Designing a nanobody against an NTF2 fold immunity protein

The surface this nanobody covers is made mostly of beta strands, with adjoining loops and a small part of a helix, and it mixes aromatic side chains with polar and charged ones. It belongs to the target, an NTF2 fold immunity protein from the Chryseobacterium group.

Target sequence: MKIYLFFLLIVLSCNKKEEVSKYNYQNLSGQEKSQKAIEIAEEKFNEVYGKETMAKEQPLKAKKINDSVWFVSGTFNSKGFGGVAFGEVDVKNQRVIKYSHGE

Starting nanobody sequence: QVQLVESGGRLVQTGGSLRLSCAASGDISSIAMVGWFRQAPGKEREFVAAITWNGVATYYADSVAGRFTISRDNAKNTVALQMNSLKPEDTAIYYCAAMLWGRPGRGFRYWGQGTQVTVSS

Structure prediction before any mutation:
Amino acid sequence: MKIYLFFLLIVLSCNKKEEVSKYNYQNLSGQEKSQKAIEIAEEKFNEVYGKETMAKEQPLKAKKINDSVWFVSGTFNSKGFGGVAFGEVDVKNQRVIKYSHGE
Amino acid sequence: QVQLVESGGRLVQTGGSLRLSCAASGDISSIAMVGWFRQAPGKEREFVAAITWNGVATYYADSVAGRFTISRDNAKNTVALQMNSLKPEDTAIYYCAAMLWGRPGRGFRYWGQGTQVTVSS
């Protein structure tokens, strides 16, 4: 009369998926860090400003600020559309520190 | 919370040079970007140039690219616009404006009173 409790515990244990994504910041080249900064920023900018807006501001470009922080900005359209999305990205911790958008 | 004061506008001859300055005060840590805009009589205000507060990125309108240079002096909380090879078409009131960090980041929220630039033939 305890078999179904055993099966229930097994089912609960098996429903956990743990996906280990190896991220080794120390092994990234400068170019790889720059590209990673763009990817992290793009995900955030698409979430906040929308994919349609961000499509008009491609490509994103990254410039190094220090060992772990990169500045990422969209391509400015000089025809009077105003500003672009930009932000500071912590590539080591894979997060956007702060961001803004022009006009 | 942020105050901007422009200076340096004056009358110059075609082909001349002029340096504008924008002094920022108040909540300086909130500033993400400073831009210059201009408005000629009977025309809409247009973008001229911008620089990120950390100095990492600069942006220029096509009409001024190669002639104007935007720069920042961290020690004085100022942004400068060096204007070379001036043309009569550059005649306008020049405004300094600031964009802040934050969500939703929307445009340049703080504006100076403007400084007049006049380029004579």
């Amino acid at each position: 009369m305890k078999i179904y409790l055993f099966f229930l515990l097994i089912v609960l244990s098996c429903n956990k998926k743990e996906e280990v994504s190896k991220y080794n910041y120390q092994n990234l080249s400068g170019q790889e860090k720059s590209q990673k900064a763009i990817e992290i920023a793009e995900e955030k900018f698409n979430e906040v400003y929308g994919k349609e807006t961000m499509a008009k501001e491609q490509p994103l470009k990254a410039k190094k600020i220090n060992d772990s922080v990169w500045f990422v900005s969209g391509t400015f359209n000089s025809k009077g559309f105003g500003g672009v999305a930009f932000g500071e990205v912590d590539v080591k911790n894979q997060r956007v520190i702060k961001y803004s958008h022009g006009e | 919370q942020v105050q901007l004061v422009e200076s340096g506008g004056r009358l110059v001859q075609t082909g001349g040079s002029l340096r504008l300055s924008c002094a920022a005060s108040g909540d300086i840590s909130s500033i993400a970007m400073v831009g210059w805009f201009r408005q000629a009589p009977g025309k809409e205000r247009e973008f001229v140039a911008a620089i990120t507060w950390n100095g990492v990125a600069t942006y220029y309108a096509d009409s001024v690219a190669g002639r104007f240079t935007i720069s920042r002096d961290n020690a004085k909380n100022t942004v400068a616009l060096q204007m070379n090879s001036l043309k009569p078409e550059d005649t306008a009131i020049y405004y300094c404006a600031a964009m802040l960090w934050g969500r939703p980041g929307r445009g340049f929220r703080y504006w100076g009173q403007g400084t007049q630039v006049t380029v004579s033939s």

Every structure here, and every verdict on whether a replacement strengthens, weakens or maintains binding, is computed rather than measured. Residues are numbered sequentially along each chain, not by an antibody scheme. Replacements are always in the nanobody, whose binding loops are CDR1, CDR2 and CDR3. Each variant is made from and compared with the parent sequence, meaning the best design so far.

1. How does Asn54Ser+Met99Val+Phe108Tyr compare with the starting design? It ranks better and becomes the parent sequence. In CDR2, Ser54 gives up the asparagine's hydrogen bond to target Glu88. In CDR3, the shorter Val99 keeps target Phe86 but no longer packs against target His101 and Gly102, while Tyr108 reaches that glycine, where phenylalanine had no lasting contact. The nanobody also shifts on the target, and no single replacement can take the credit.

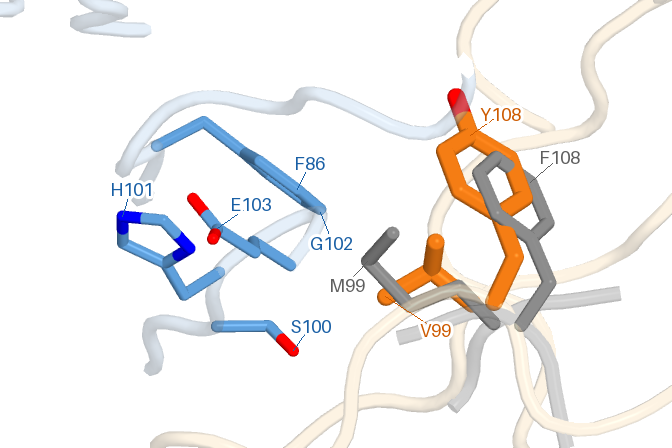
Met99Val+Phe108Tyr near target Phe86, His101 and Gly102, with old side chains gray, new ones orange and target residues blue. Dashes in these pictures mark polar contacts in a single prediction; some don't hold up in repeat predictions, and the text doesn't count them.

2. What follows from Met33Arg+Tyr59Ile+Gly102Pro? A large predicted loss, with no reliable placement of the nanobody. In the parent sequence, Met33 lies against target Phe86, Tyr59 hydrogen-bonds to target Ser73, and Gly102 pairs with the backbone of target Tyr99. Each replacement could plausibly hurt: arginine brings charge to a hydrophobic contact, isoleucine has no hydroxyl, and proline restricts the backbone and lacks an amide hydrogen.

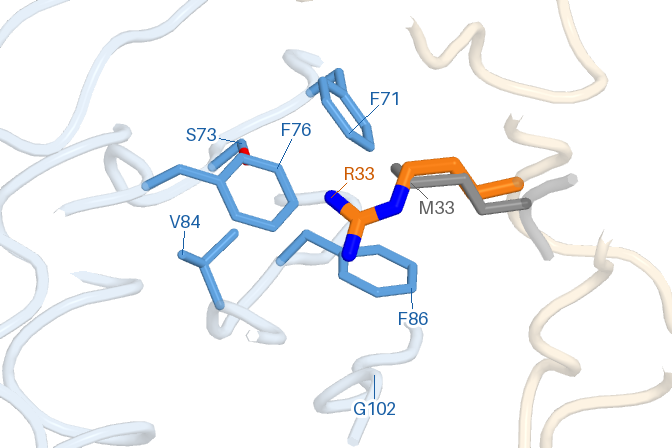
Met33Arg among target Phe71, Phe76, Val84 and Phe86.

3. How does Trp101Phe+Pro104Leu+Gly107Asn, all in CDR3, fare? It ranks far worse, and its binding arrangement is uncertain. Beforehand, Trp101 spans target Phe86, Glu88, Lys98 and Tyr99, Pro104 meets target Val48 and Tyr49, and Gly107 forms backbone hydrogen bonds with target His101 and Glu103. A smaller ring may cover too little surface, and losing the glycine may disturb the backbone pairing.

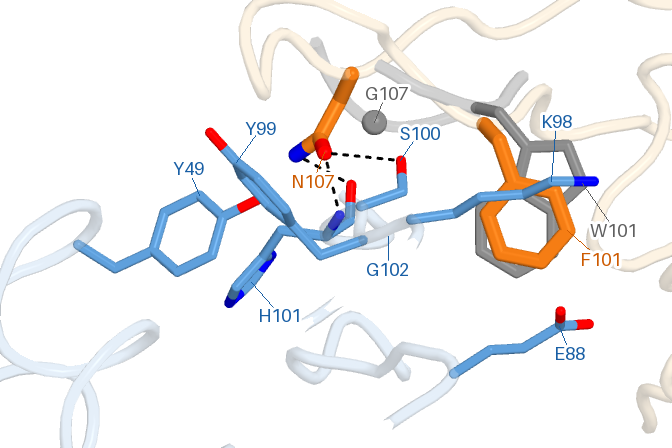
Trp101Phe+Gly107Asn beside target Glu88, Lys98, Tyr99 and His101.

4. What does Leu100Pro do on its own? The ranking is about the same, and leucine stays. This CDR3 residue hydrogen-bonds to target Ser100 through its backbone both before and after. Since proline has no amide hydrogen, the bond presumably uses the carbonyl oxygen, which either residue supplies.

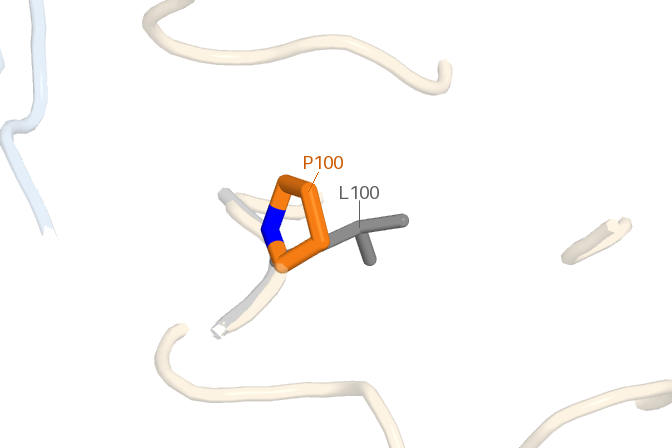
Leu100Pro, with no target residue near enough to be drawn.

5. Where does Arg103Ala rank? Roughly level with the parent sequence, which is retained. The CDR3 arginine only grazes target Tyr99 and Ser100, and alanine makes no persistent contact, so the long, charged side chain appears to contribute little here.

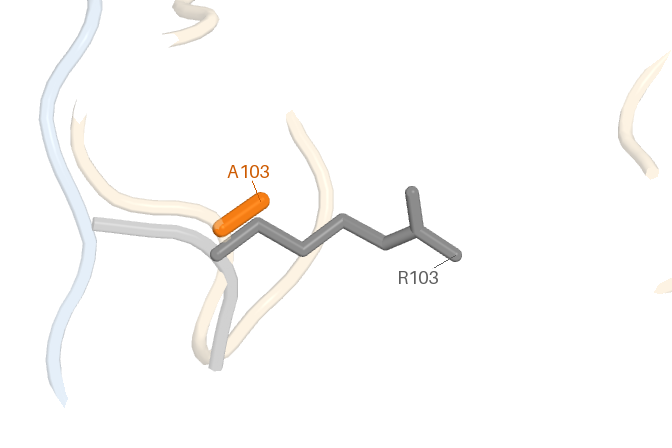
Arg103Ala, with no target residue within drawing distance.

6. How does the calculation treat Tyr59Leu+Val99Ala+Arg106Tyr? It strongly disfavors the variant and finds no dependable binding geometry. Leucine cannot reproduce the hydrogen bond from Tyr59 to target Ser73, and alanine offers target Phe86 less surface than Val99 does. Arg106 only brushes target Glu103 at this stage, although its replacement may share the blame.

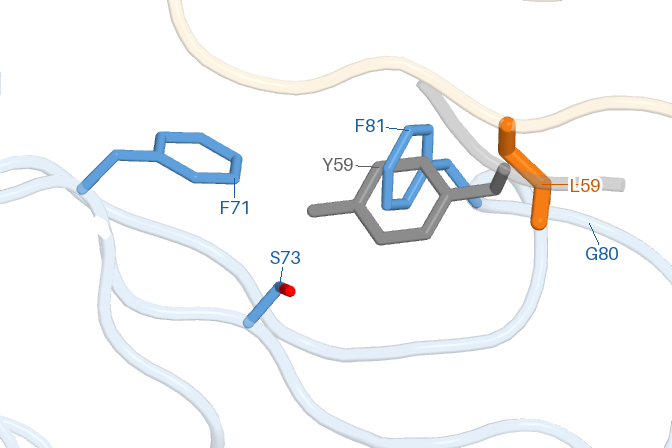
Tyr59Leu near target Phe71, Ser73 and Phe81.

7. What comes of Met33Leu+Val56Leu+Arg103Pro+Pro104Thr? A predicted gain, and all four replacements are carried forward. Leu33 keeps the CDR1 contact with target Phe86. Leu56 in CDR2 still rests on target Ile65 and Phe71, and keeps its backbone bond to target Lys63 without packing against it. Pro103 settles against target Tyr99, while Thr104 loses the contacts with target Val48 and Tyr49. Elsewhere, nanobody Phe47, Thr52 and Tyr59 gain target Gly82, Phe86 and Val84, respectively, which suggests a snugger overall fit.

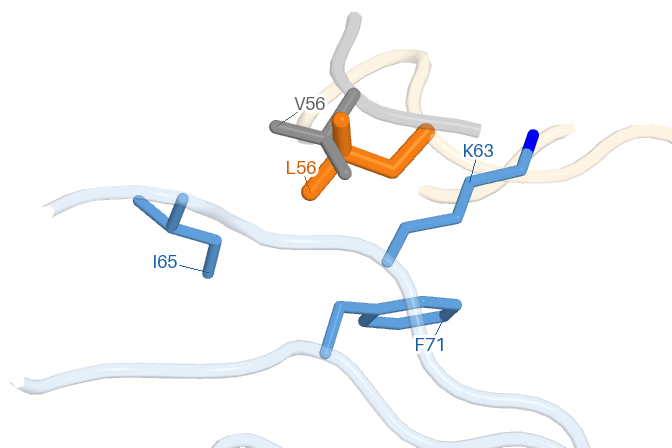
Val56Leu beside target Lys63, Ile65 and Phe71.

8. Is Val99Glu favored or disfavored? It is disfavored, so valine remains. By now Val99 only skims target Ser100, His101 and Gly102. Glutamate packs against that glycine and hydrogen-bonds to target Ser100 and the backbone of target Glu103, while nanobody Tyr108 loses its bond to the backbone of target Gly82. The new bonds may not repay the cost of stripping water from a charged group.

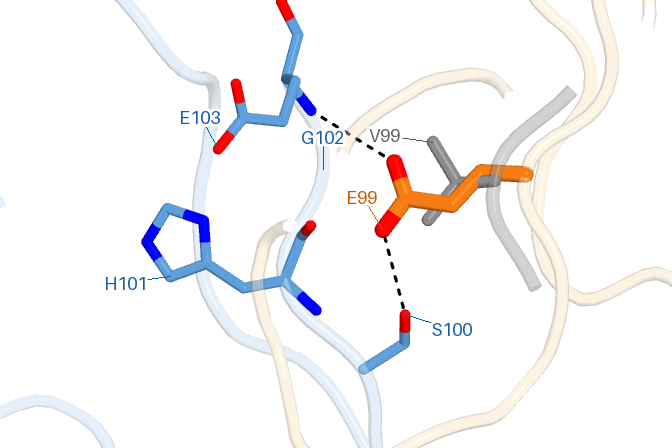
Val99Glu alongside target Ser100, His101, Gly102 and Glu103.

9. How does Leu100Pro fare in the present parent sequence? It again makes no appreciable difference and is not adopted. The backbone hydrogen bond to target Ser100 survives, supporting the idea that this position works mainly through its main chain.

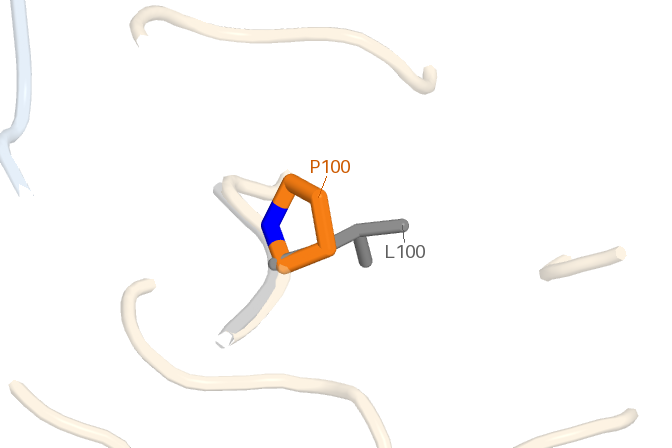
Leu100Pro in close-up, with no target residue close enough to appear.

10. What is the effect of Leu33Met+Val99Gln+Tyr108Phe? The variant ranks far worse and cannot be placed with confidence. Leu33 had rested on target Phe86, and Tyr108 had touched target Gly102 and bonded to the backbone of target Gly82, probably through the hydroxyl that phenylalanine lacks. Met33 and Phe108 both occur in the starting design, so suspicion falls on the polar Gln99 or on the combination.

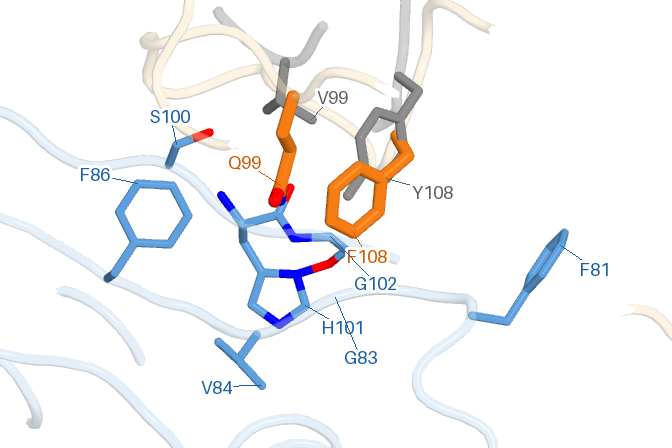
Val99Gln+Tyr108Phe near target Phe81, Phe86, Ser100 and Gly102.

11. Where does Ala32Phe+Leu33Trp+Trp101Gly+Gly107Leu land? Far below the parent sequence, with no trustworthy model of the complex. Nanobody Ala32, Leu33 and Trp101 all converge on target Phe86. Enlarging the first two probably crowds that ring, while Gly101 has no side chain to cover it. Leu107 may also strain the backbone pairing that glycine makes with target His101.

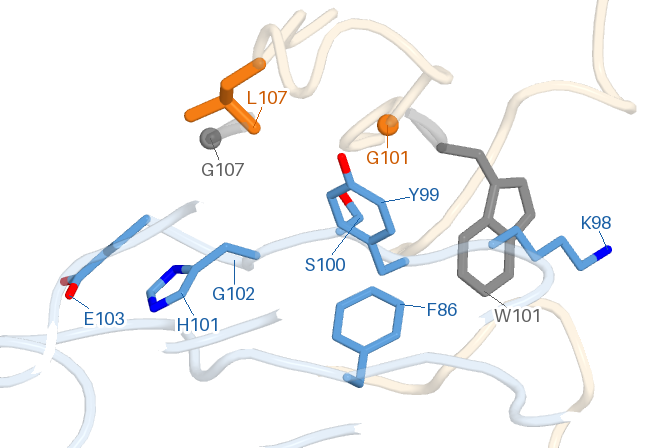
Trp101Gly+Gly107Leu laid onto the earlier design's pose, near target Phe86, Lys98, Tyr99 and His101.

12. What happens with Ala32His alone? The predicted loss is large, and the model no longer settles on a clear binding mode. Alanine's methyl group in CDR1 sits against target Phe86. Histidine is both bigger and more polar, so this single replacement suggests a tight space suited to a small, nonpolar side chain.

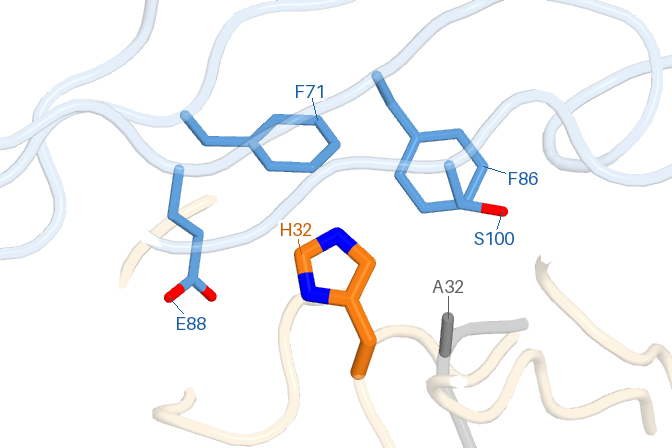
Ala32His among target Phe71, Phe86, Glu88 and Ser100.

13. How does Leu56Val+Val99Asn+Gly105Asp compare? It ranks worse. Val56 keeps target Ile65 and Phe71 but lacks the backbone bond to target Lys63. Asn99 reaches target Phe86, and Asp105, like the glycine before it, makes only glancing contact. Nanobody Phe47 loses target Phe76 and Gly82, and Thr52 loses target Phe86. Poorer hydrophobic packing may outweigh the contacts gained.

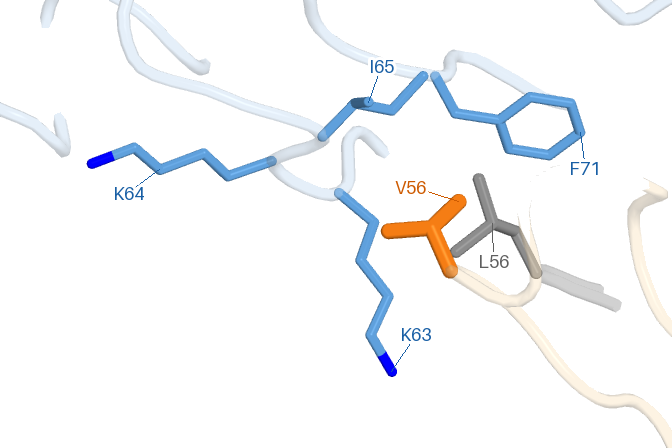
Leu56Val next to target Lys63, Ile65 and Phe71.

14. What does the calculation make of Leu100Tyr+Pro103Ala+Arg106Glu? It disfavors this CDR3 variant. Tyr100 preserves the backbone bond to target Ser100, and Ala103 trades packing against target Tyr99 for backbone bonds to target Tyr49 and Ser100. Arg106 had lain against target Tyr49 and Glu103, bonding to the latter's backbone, whereas Glu106 hardly reaches that glutamate, perhaps because like charges repel. Nanobody Gly107 and Tyr108 also lose their hydrogen bonds to the target.

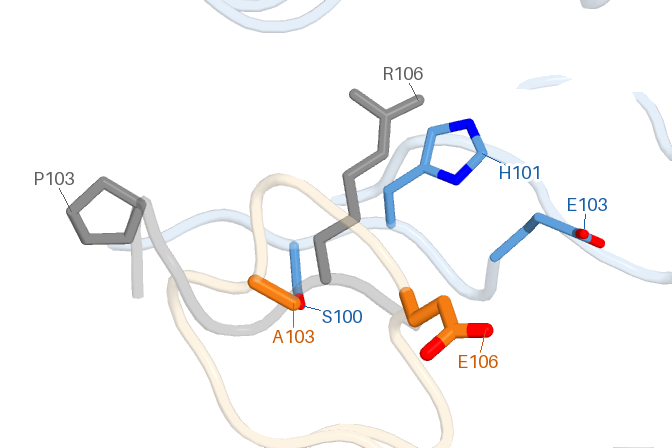
Pro103Ala+Arg106Glu near target Ser100, His101 and Glu103, with the old binder laid onto the new pose.

15. How does Leu33Phe fare by itself? It ranks far worse. Leucine packs against target Phe86, whereas phenylalanine also reaches target Phe71 and Phe76. However, the nanobody shifts: Phe47 loses target Gly82, Thr52 loses target Phe86, and the backbone bond to target Lys63 passes from Leu56 to Thr58. The larger ring seems to win its contacts by pushing the rest of the interface out of place.

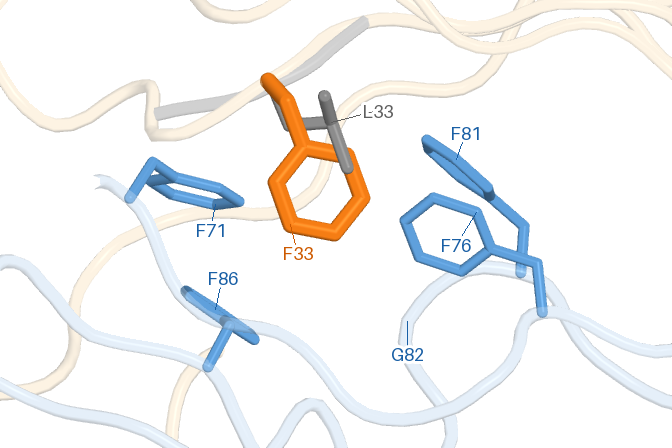
Leu33Phe among target Phe71, Phe76 and Phe86, with the old binder laid onto the new pose.

16. What results from Ala57Gly? The calculation favors it, and it joins the parent sequence. This CDR2 alanine rests on target Phe71, which glycine scarcely contacts, and nanobody Tyr108 loses its bond to target Gly82. The contacts do not explain the gain, though a more flexible backbone might let the loop sit more comfortably.

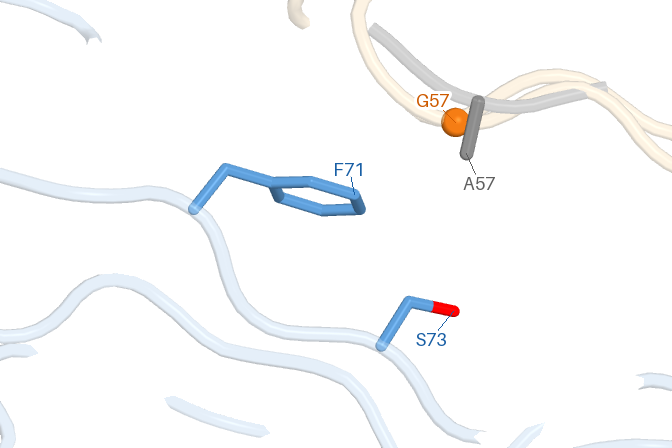
Ala57Gly beside target Phe71 and Ser73.

17. Where does Leu33His+Thr52Ile+Tyr59Asp rank? Far worse, with no credible arrangement on the target. In the parent sequence, Leu33 and Thr52 share target Phe86, Thr52 also meets target Phe71, and Tyr59 covers target Phe76 and Val84 while bonding to target Ser73. Histidine and aspartate are probably too polar for this patch, and isoleucine may crowd it.

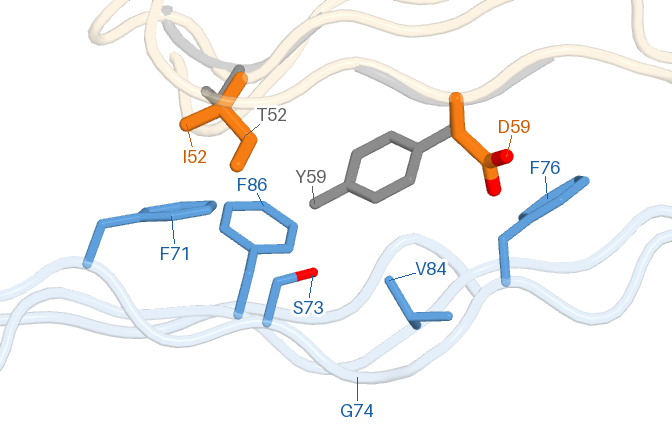
Thr52Ile+Tyr59Asp laid onto the earlier design's pose, near target Phe71, Ser73, Phe76 and Phe86.

18. What does Ser29Phe+Leu56Val+Pro103Arg+Arg106Ser bring? A large predicted loss. Position 29 stays off the interface, and Arg103 keeps the contact with target Tyr99. The short Ser106 gives up arginine's hold on target Tyr49, His101 and Glu103, a plausible cause. Val56 lacks the bond to target Lys63, although valine made it in earlier designs. Nanobody Phe47, Thr52 and Tyr59 also lose hydrophobic contacts, so the damage appears widespread.

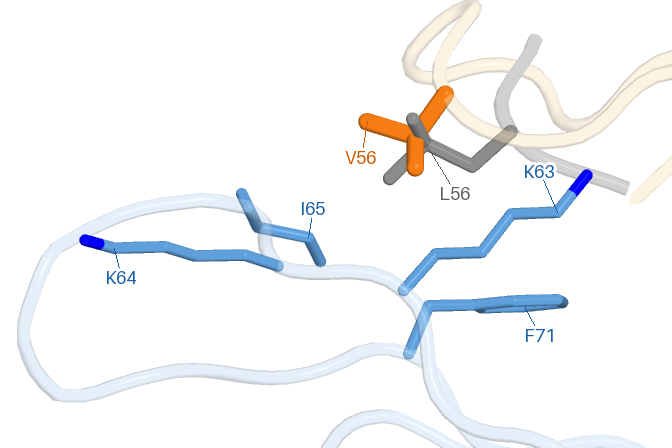
Leu56Val with target Lys63, Lys64, Ile65 and Phe71.

19. How is Thr52Ser+Tyr59Leu+Pro103Gln+Gly107Arg judged? It is strongly disfavored, and its position on the target is unresolved. Serine has less surface than threonine for target Phe71 and Phe86, leucine has no hydroxyl for target Ser73, and glutamine replaces the proline ring lying against target Tyr99. Arg107 may hinder the backbone pairing with target His101. These effects cannot be separated.

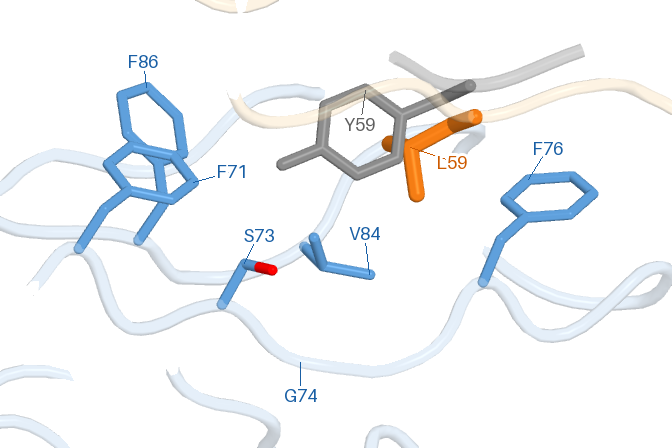
Tyr59Leu among target Phe71, Ser73, Phe76 and Val84.

The best design overall is variant 16, which ranks far better than the start and has a confidently predicted interface. It carries Met33Leu+Asn54Ser+Val56Leu+Ala57Gly+Met99Val+Arg103Pro+Pro104Thr+Phe108Tyr.

Its sequence: QVQLVESGGRLVQTGGSLRLSCAASGDISSIALVGWFRQAPGKEREFVAAITWSGLGTYYADSVAGRFTISRDNAKNTVALQMNSLKPEDTAIYYCAAVLWGPTGRGYRYWGQGTQVTVSS

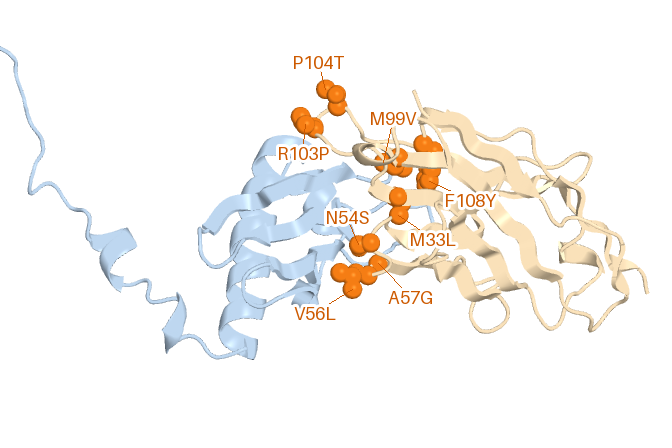
The whole final complex, with the target pale blue, the nanobody pale orange and the side chains that differ from the start as orange spheres.

Against this target, the predictions favor close, uncrowded packing over target Phe71, Phe76 and Phe86. In the nanobody, that means a small Ala32, an aliphatic residue such as leucine at 33, Thr52, Leu56 and the broad ring of Trp101. Tyr59 supplies both an aromatic face and a hydrogen bond to target Ser73. Every variant replacing Thr52, Tyr59 or Trp101 ranks far worse, though none changes them alone. The framework takes part too, with Phe47 against target Phe76 and Asp62 bonded to target Ser78.

Along target Tyr99 to Glu103, the predictions favor a CDR3 that makes backbone hydrogen bonds through nanobody position 100, Gly102 and Gly107, with Pro103 against target Tyr99 and Arg106 reaching target Tyr49 and Glu103. Nanobody position 100 accepts leucine or proline, and at 103 alanine does about as well as arginine.

The calculation disfavors bulky rings at nanobody positions 32 and 33 and glutamate at 99. On the weaker evidence of combined replacements, it also argues against other polar residues at 99, a short or acidic residue at 106, and replacing the backbone-pairing glycines. Extra contacts alone are a poor guide, since Leu33Phe and Val99Glu add them at the replaced position and rank worse, while Ala57Gly gives up packing and ranks better.